# Nanobody designs against a bacterial GNAT family N-acetyltransferase

The target was a bacterial GNAT family N-acetyltransferase, possibly just one domain of the protein. Its binding site combined helices, strands and loops, with nonpolar residues set among charged and polar ones. The binder was a 114-residue nanobody (VHH).

Target sequence: MKQYRIDELRPKDHEEIKAYFEERFGSSQMEGVYWIPLDPDLLDEVQAAHAECQPFYFAVVLQPTTISFEFLIRTRNRVRCDCIRYANDAQRDSIIHFADSIFETLKILT

Starting nanobody: QVQLQESGGGLVQAGGSLRLSCAASGSISSNYLMGWYRQAPGKQREFVAISTDTGADYAGSVKGRFTISRDNAKNTVYLQMNSLEPEDTAVYYCNVWQRNVFYWGQGTQVTVSA

The predicted pose of the binder on its target:
Amino acid sequence: MKQYRIDELRPKDHEEIKAYFEERFGSSQMEGVYWIPLDPDLLDEVQAAHAECQPFYFAVVLQPTTISFEFLIRTRNRVRCDCIRYANDAQRDSIIHFADSIFETLKILT
Amino acid sequence: QVQLQESGGGLVQAGGSLRLSCAASGSISSNYLMGWYRQAPGKQREFVAISTDTGADYAGSVKGRFTISRDNAKNTVYLQMNSLEPEDTAVYYCNVWQRNVFYWGQGTQVTVSA
Repeated sequence: MKQYRIDELRPKDHEEIKAYFEERFGSSQMEGVYWIPLDPDLLDEVQAAHAECQPFYFAVVLQPTTISFEFLIRTRNRVRCDCIRYANDAQRDSIIHFADSIFETLKILT
Repeated sequence: QVQLQESGGGLVQAGGSLRLSCAASGSISSNYLMGWYRQAPGKQREFVAISTDTGADYAGSVKGRFTISRDNAKNTVYLQMNSLEPEDTAVYYCNVWQRNVFYWGQGTQVTVSA
């Protein structure tokens, strides 16, 4: 599974999610894309060893009726590196927990 | 759980420099991110810089002018701000990111006059 995706967002849900992300992660250069820092306690062995690549992030893609939490772990400091890889089980569970906590806070039905 | 105290704000002329400090205390995990955000009057809070133990990332508008650094022994992050411009005027907030939670400081005012 390459992402955690929620469909059927109502316009109010989309507005609240957008406000939530912009307040905490700022406006991005690409509309609807937010870079979320990965919890540094969850770095895998390669990622922990790649000091110059840190910090690591996952992307959230917000569209009018959908939101996707991407499981590809990436860095803003490199275009290509073997530290750029899909989330392991612990990282994936943390990303899903992050997503679900937002939906709970904003009272979004999923 | 996490307490943050910013210092080092003030009034400075354009082209000048300031160094902000932020000390974290409380329930701090063995690995965490510290960073700086800022909010100008009437604007949304925006990302400035973030530091890991060994790495850093910056907003495009401050890259090359601002440098983030950490003193891990003191759980303290610094923001060296050079070549300041009036557009840098804002309240600067320190934050800690750990276990998917942001912890925020109360902010320190930076004012850059022409």

Residues are numbered sequentially along each chain, not by an antibody scheme. At the start, the binder's CDR1 lay against target P37, P40 and D41. CDR2 met target A51, Q54, P55, Y57, R76 and N77, while CDR3 reached target R24, F25, I36, P37, S94 and F98.

All structures and binding changes here came from computer prediction, not from lab measurement. Each design was made by editing the best binder so far, called the working design, and was compared with it.

Design 1. Following L to R at position 33 (CDR1) and D to S at position 57 (CDR2), predicted affinity fell sharply, and the edits were dropped. The model could not place this binder reliably. Binder L33 had rested on target P37 and P40, while binder D57 had formed a salt bridge with target R76 and a hydrogen bond to target Y57. Putting a charge against the prolines or removing the partner of R76 could each have been costly.

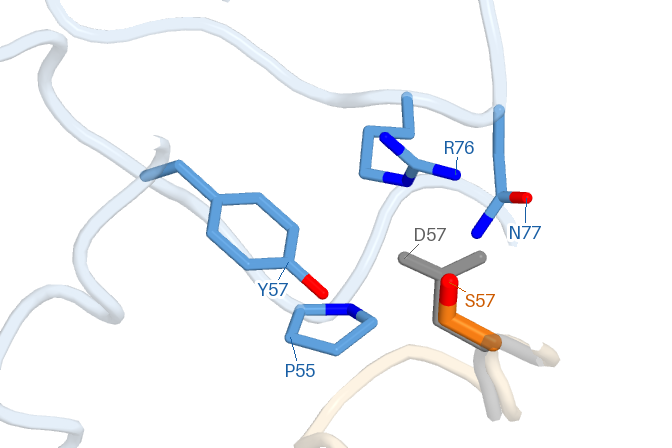
D to S at position 57, overlaid on the earlier pose, with the old side chain gray, the new one orange and target P55, Y57, R76 and N77 blue. The close-ups each come from a single predicted structure, whose polar contacts are dashed; the discussion ignores those that don't recur across predictions.

Design 2. The binder was changed by I to L at position 50 (CDR2). Predicted binding improved, and this became the working design. Isoleucine had only grazed target P37, P55 and Y57, whereas leucine packed against all three. The two side chains are the same size, so leucine's branch point, farther from the backbone, probably suited this largely nonpolar patch.

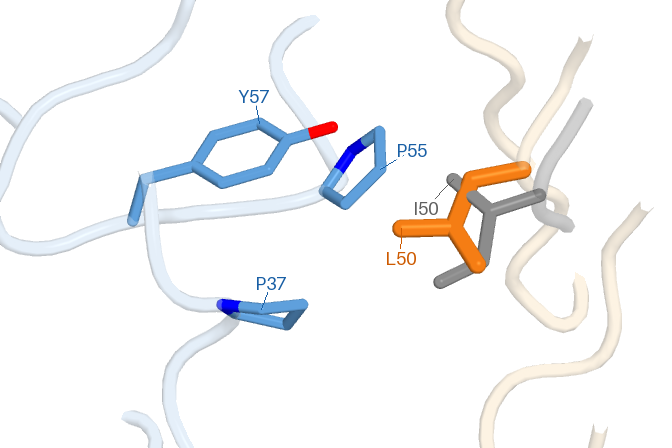
I to L at position 50, beside target P37, P55 and Y57.

Design 3. For predicted binding, T to V at position 54 (CDR2) with F to L at position 102 (CDR3) was beneficial, and both were carried forward. Valine kept threonine's contact with target A51, offering a methyl in place of a hydroxyl, which may suit an alanine neighbour. Leucine touched only target R24, where phenylalanine had also reached F25 and P37. The contacts did not explain the gain, and neither edit was tested alone.

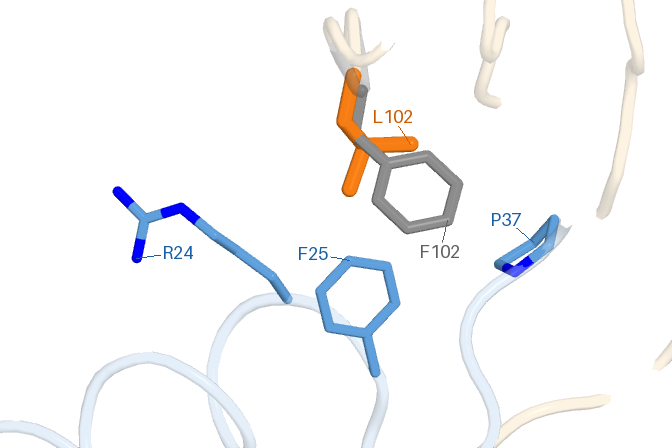
F to L at position 102, beside target R24, F25 and P37.

Design 4. A to G at position 56 (CDR2) was predicted to make the binder less potent, and it was not kept. The backbone hydrogen bonds from this position to target Q54 and N77 both survived, so the contacts showed no cause. Glycine's extra flexibility may have made the loop harder to hold in its bound shape.

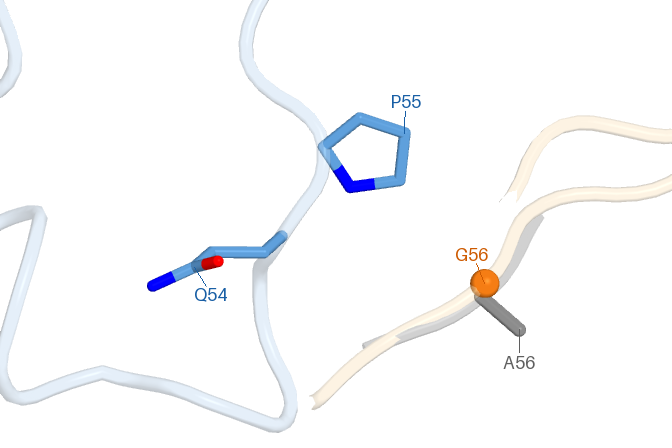
A to G at position 56, beside target Q54 and P55.

Design 5. After D to I at position 57 and L to K at position 102, computed affinity dropped steeply, and the working design stayed as it was. No dependable bound structure emerged. Isoleucine could not replace aspartate's polar bonds to target R76 and Y57, and lysine brought a positive charge toward target R24, where leucine had packed. Either might account for the loss.

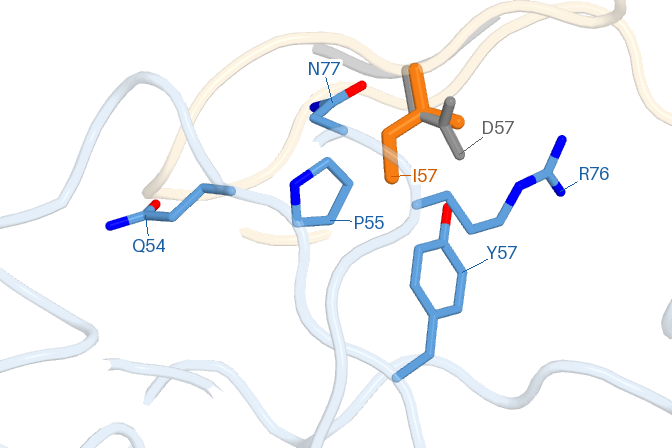
D to I at position 57, overlaid on the earlier pose beside target Y57, R76 and N77.

Design 6. The binder received L to F at position 33. A large impairment of predicted binding followed, and leucine was retained. Phenylalanine still lay on target P37 and P40, so no missing contact at this position explained the result. Aromatic rings often pack well on proline, but this spot seemed to depend on leucine's size and shape as well as its nonpolar character.

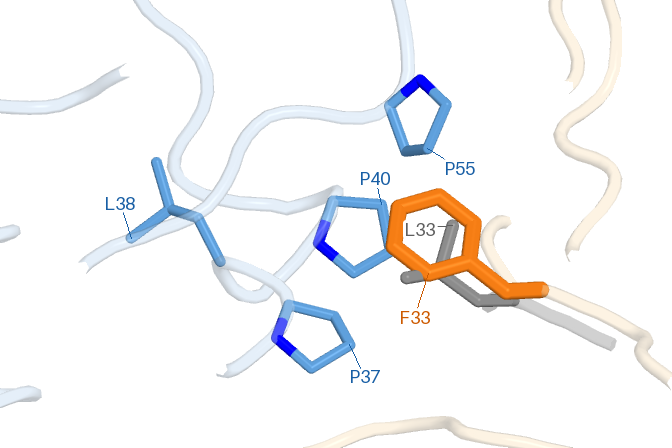
L to F at position 33, beside target P37, L38, P40 and P55.

Design 7. V to S at position 54 with N to K at position 100 (CDR3) was detrimental to modelled binding, and the pair was discarded. Serine still touched target A51. Binder N100 had hydrogen-bonded to the side chain and backbone of target S94 and packed on F98, but lysine only brushed target S94 and H97. Binder W97 also lost its hold on target I36 and P37, which suggested a wider shift of CDR3, although the two edits could not be separated.

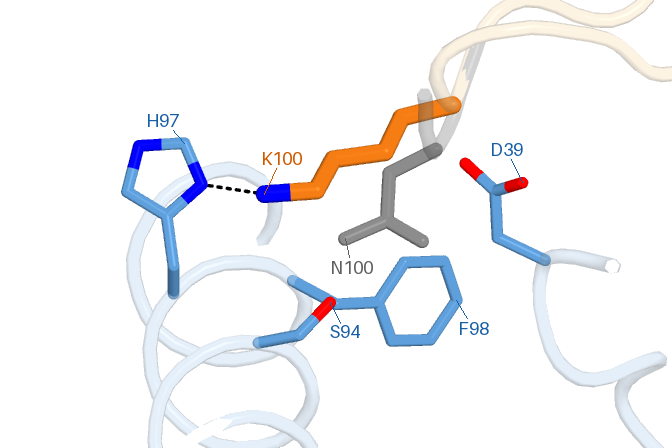
N to K at position 100, beside target S94, H97 and F98.

Design 8. L to G at position 33 with L to K at position 50 left the binder far less potent in the prediction, and neither was kept. The binding mode became uncertain. Both leucines had covered target P37, with binder L33 extending to P40 and binder L50 to P55 and Y57. Removing one side chain and charging the other probably stripped that patch of its nonpolar cover.

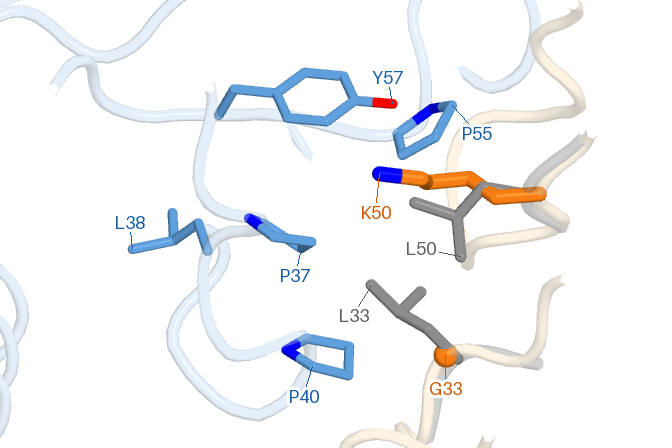
L to G at position 33 and L to K at position 50, overlaid on the earlier pose beside target P37, P40, P55 and Y57.

Design 9. Following T to P at position 52 (CDR2), predicted affinity decreased, so threonine stayed. Proline still packed on target Q54 and P55 but had no hydroxyl to hydrogen-bond with Q54. The backbone bond between binder A56 and target Q54 disappeared too. The missing hydroxyl, and perhaps the constraint proline placed on the loop, likely weakened this polar attachment.

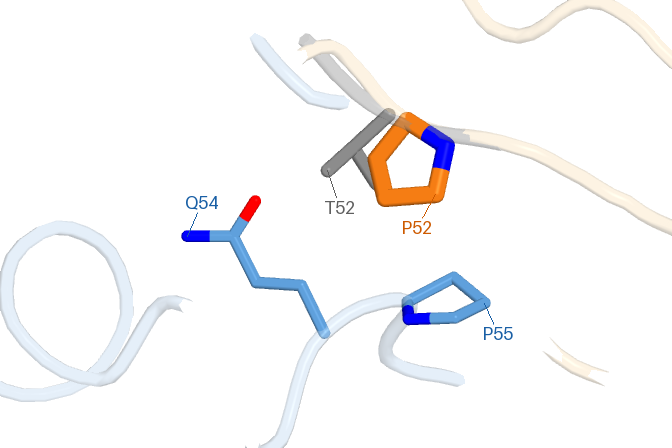
T to P at position 52, beside target Q54 and P55.

Design 10. The edits were L to V at position 50 and R to F at position 99 (CDR3). Predicted binding suffered badly, and both were dropped. The model settled on no trustworthy arrangement. The shorter valine may have fallen short of target P37, P55 and Y57, and phenylalanine could not keep the salt bridge that binder R99 had made with target D41.

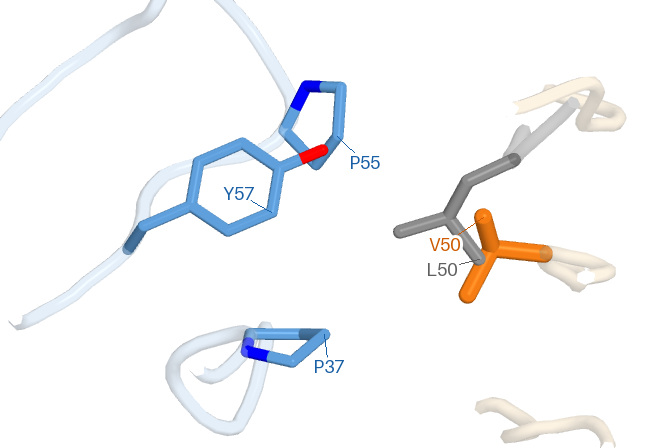
L to V at position 50, beside target P37, P55 and Y57.

Design 11. For computed binding, V to T at position 54 with D to N at position 57 was strongly detrimental, and the working design was unchanged. Threonine kept target A51 and added a hydrogen bond to Q54, asparagine bonded to target Y57 and N77, and binder L33 reached target P55. However, the salt bridge to target R76 was gone. Asparagine is close to aspartate in shape, so the lost charge was a likely cause, though undoing the earlier valine edit may have contributed.

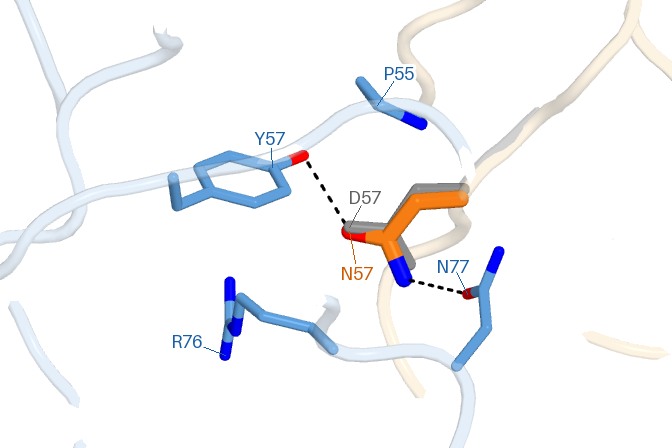
D to N at position 57, beside target P55, Y57, R76 and N77.

Design 12. A to Q at position 56 was predicted to leave the binder about equally potent, and alanine was retained. The backbone bonds to target Q54 and N77 were unchanged, and the longer side chain added no contact. Taken with design 4, this suggested that the position worked through its backbone, with some freedom of side chain apart from glycine.

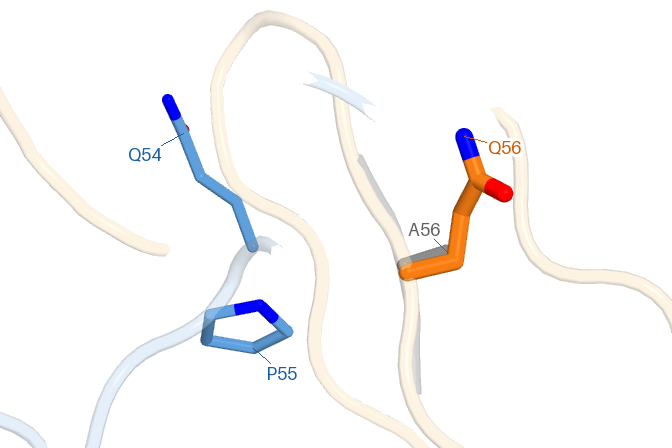
A to Q at position 56, beside target Q54 and P55.

Design 13. With N to P at position 31 (CDR1) and R to E at position 99, expected affinity fell a long way, and the pair was rejected. The complex could not be modelled with confidence. Binder N31 had packed on target P40 and D41 and hydrogen-bonded to D41, which also paired with binder R99. Proline removed a hydrogen-bond donor and glutamate reversed the charge, so D41 probably lost both partners.

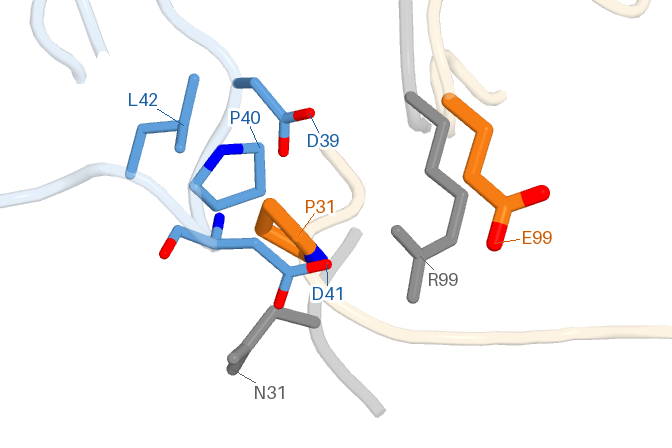
N to P at position 31 and R to E at position 99, overlaid on the earlier pose beside target D39, P40 and D41.

Design 14. The binder was altered by D to E at position 57 and L to S at position 102. Predicted binding was impaired, and neither edit was carried forward. Glutamate kept the salt bridge to target R76 and the hydrogen bond to Y57 but stopped packing on P55, which binder L33 now touched. Serine made little contact with target R24. The decline was milder than in the designs that neutralized position 57, consistent with the charge mattering, though the accompanying edits differed.

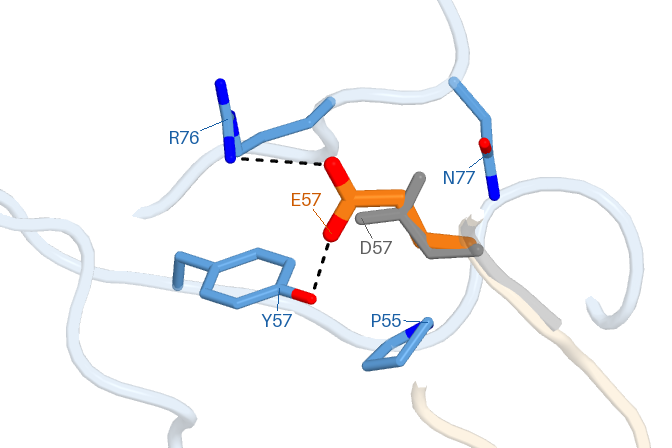
D to E at position 57, beside target P55, Y57 and R76.

Design 15. L to Y at position 50 with T to S at position 52 was beneficial to predicted binding, and this became the working design. Tyrosine packed only on target P37, giving up P55 and Y57, while serine kept the hydrogen bond to target Q54 but lost threonine's packing. The gains lay in CDR1: binder S29 and the backbone of binder N31 bonded to target D41, and binder L33 reached target P55. The pair may have let the nanobody settle differently, but neither edit could be credited alone.

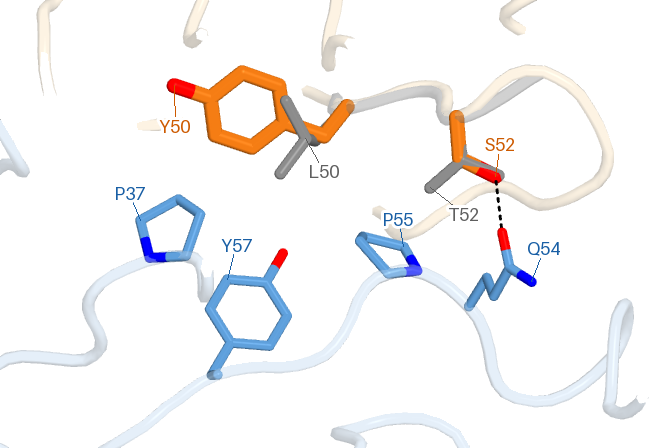
L to Y at position 50 and T to S at position 52, beside target P37, Q54, P55 and Y57.

Design 16. L to S at position 33 with S to T at position 52 made the binder much less potent in the model, and both were dropped. Leucine had spanned target P37, P40 and P55, whereas the small, polar serine scarcely reached P40. Threonine kept the bond to target Q54 and touched P55. The backbone of binder R99 gained a bond to target D39, but binder S29 lost target D41 and binder N100 lost target F98. Threonine had served in earlier working designs, so the uncovered prolines were the likelier cause.

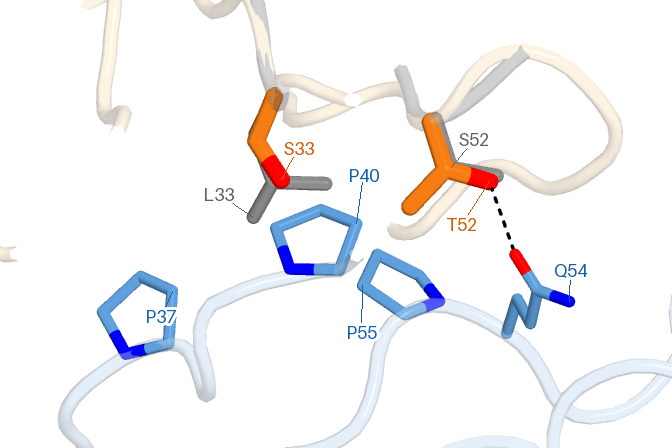
L to S at position 33 and S to T at position 52, beside target P37, P40, Q54 and P55.

Design 17. Following L to I at position 33 and N to R at position 100, predicted affinity decreased greatly, and the edits were not kept. Isoleucine held only target P40 of the three prolines. Arginine hydrogen-bonded to target S94 and H97 and packed on H97 and F98, but lacked asparagine's bond to the S94 backbone. Binder N31 lost its backbone bond to target D41. New contacts from binder framework R45 to target S27 and from binder Y50 to target Y57 apparently did not compensate.

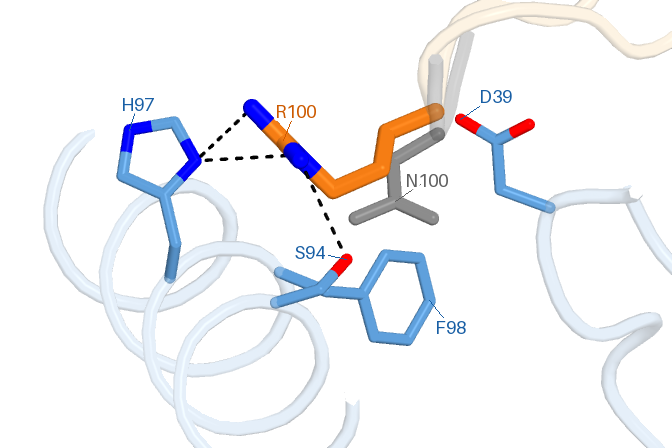
N to R at position 100, beside target S94, H97 and F98.

The best binder overall was design 15. It differed from the start by I to Y at position 50, T to S at position 52, T to V at position 54 and F to L at position 102. Its predicted binding was far better than that of the starting nanobody, and its interface was modelled with confidence.

Final nanobody: QVQLQESGGGLVQAGGSLRLSCAASGSISSNYLMGWYRQAPGKQREFVAYSSDVGADYAGSVKGRFTISRDNAKNTVYLQMNSLEPEDTAVYYCNVWQRNVLYWGQGTQVTVSA

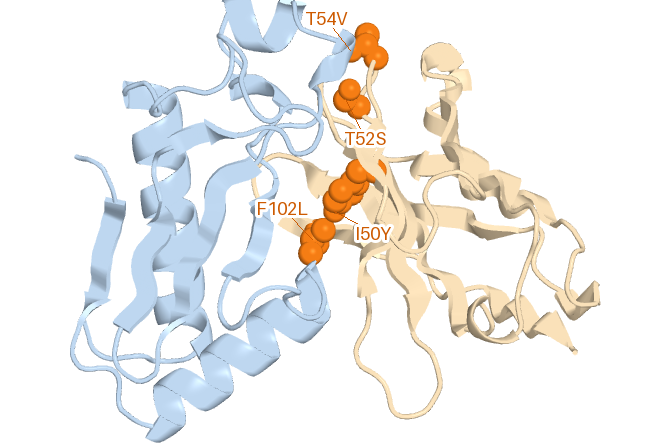
The final complex, with the target pale blue, the binder pale orange and the side chains that differ from the start as orange spheres.

For this target, the predictions favored close packing on its prolines, flanked by matched polar contacts. Binder position 33 called for leucine over target P37, P40 and P55: every design that replaced it did far worse, although only phenylalanine was tried alone. Position 50 favored leucine over isoleucine, and then tyrosine when paired with serine at 52. Position 57 did best with aspartate facing target R76 and Y57, and position 52 with a small hydroxyl side chain for target Q54.

The best model also had hydrogen-bond donors at binder 29 and 31 for target D41, asparagine at 100 for target S94, and nonpolar residues at 54 and 102 for target A51 and R24. Binder W97, never edited, packed on target F25, I36, P37 and F98. The predictions argued against proline at 52 and glycine at 56. On the weaker evidence of paired edits, they also disfavored a neutral residue at 57, charges against the proline patch, long basic side chains at 100 and replacing the arginine at 99.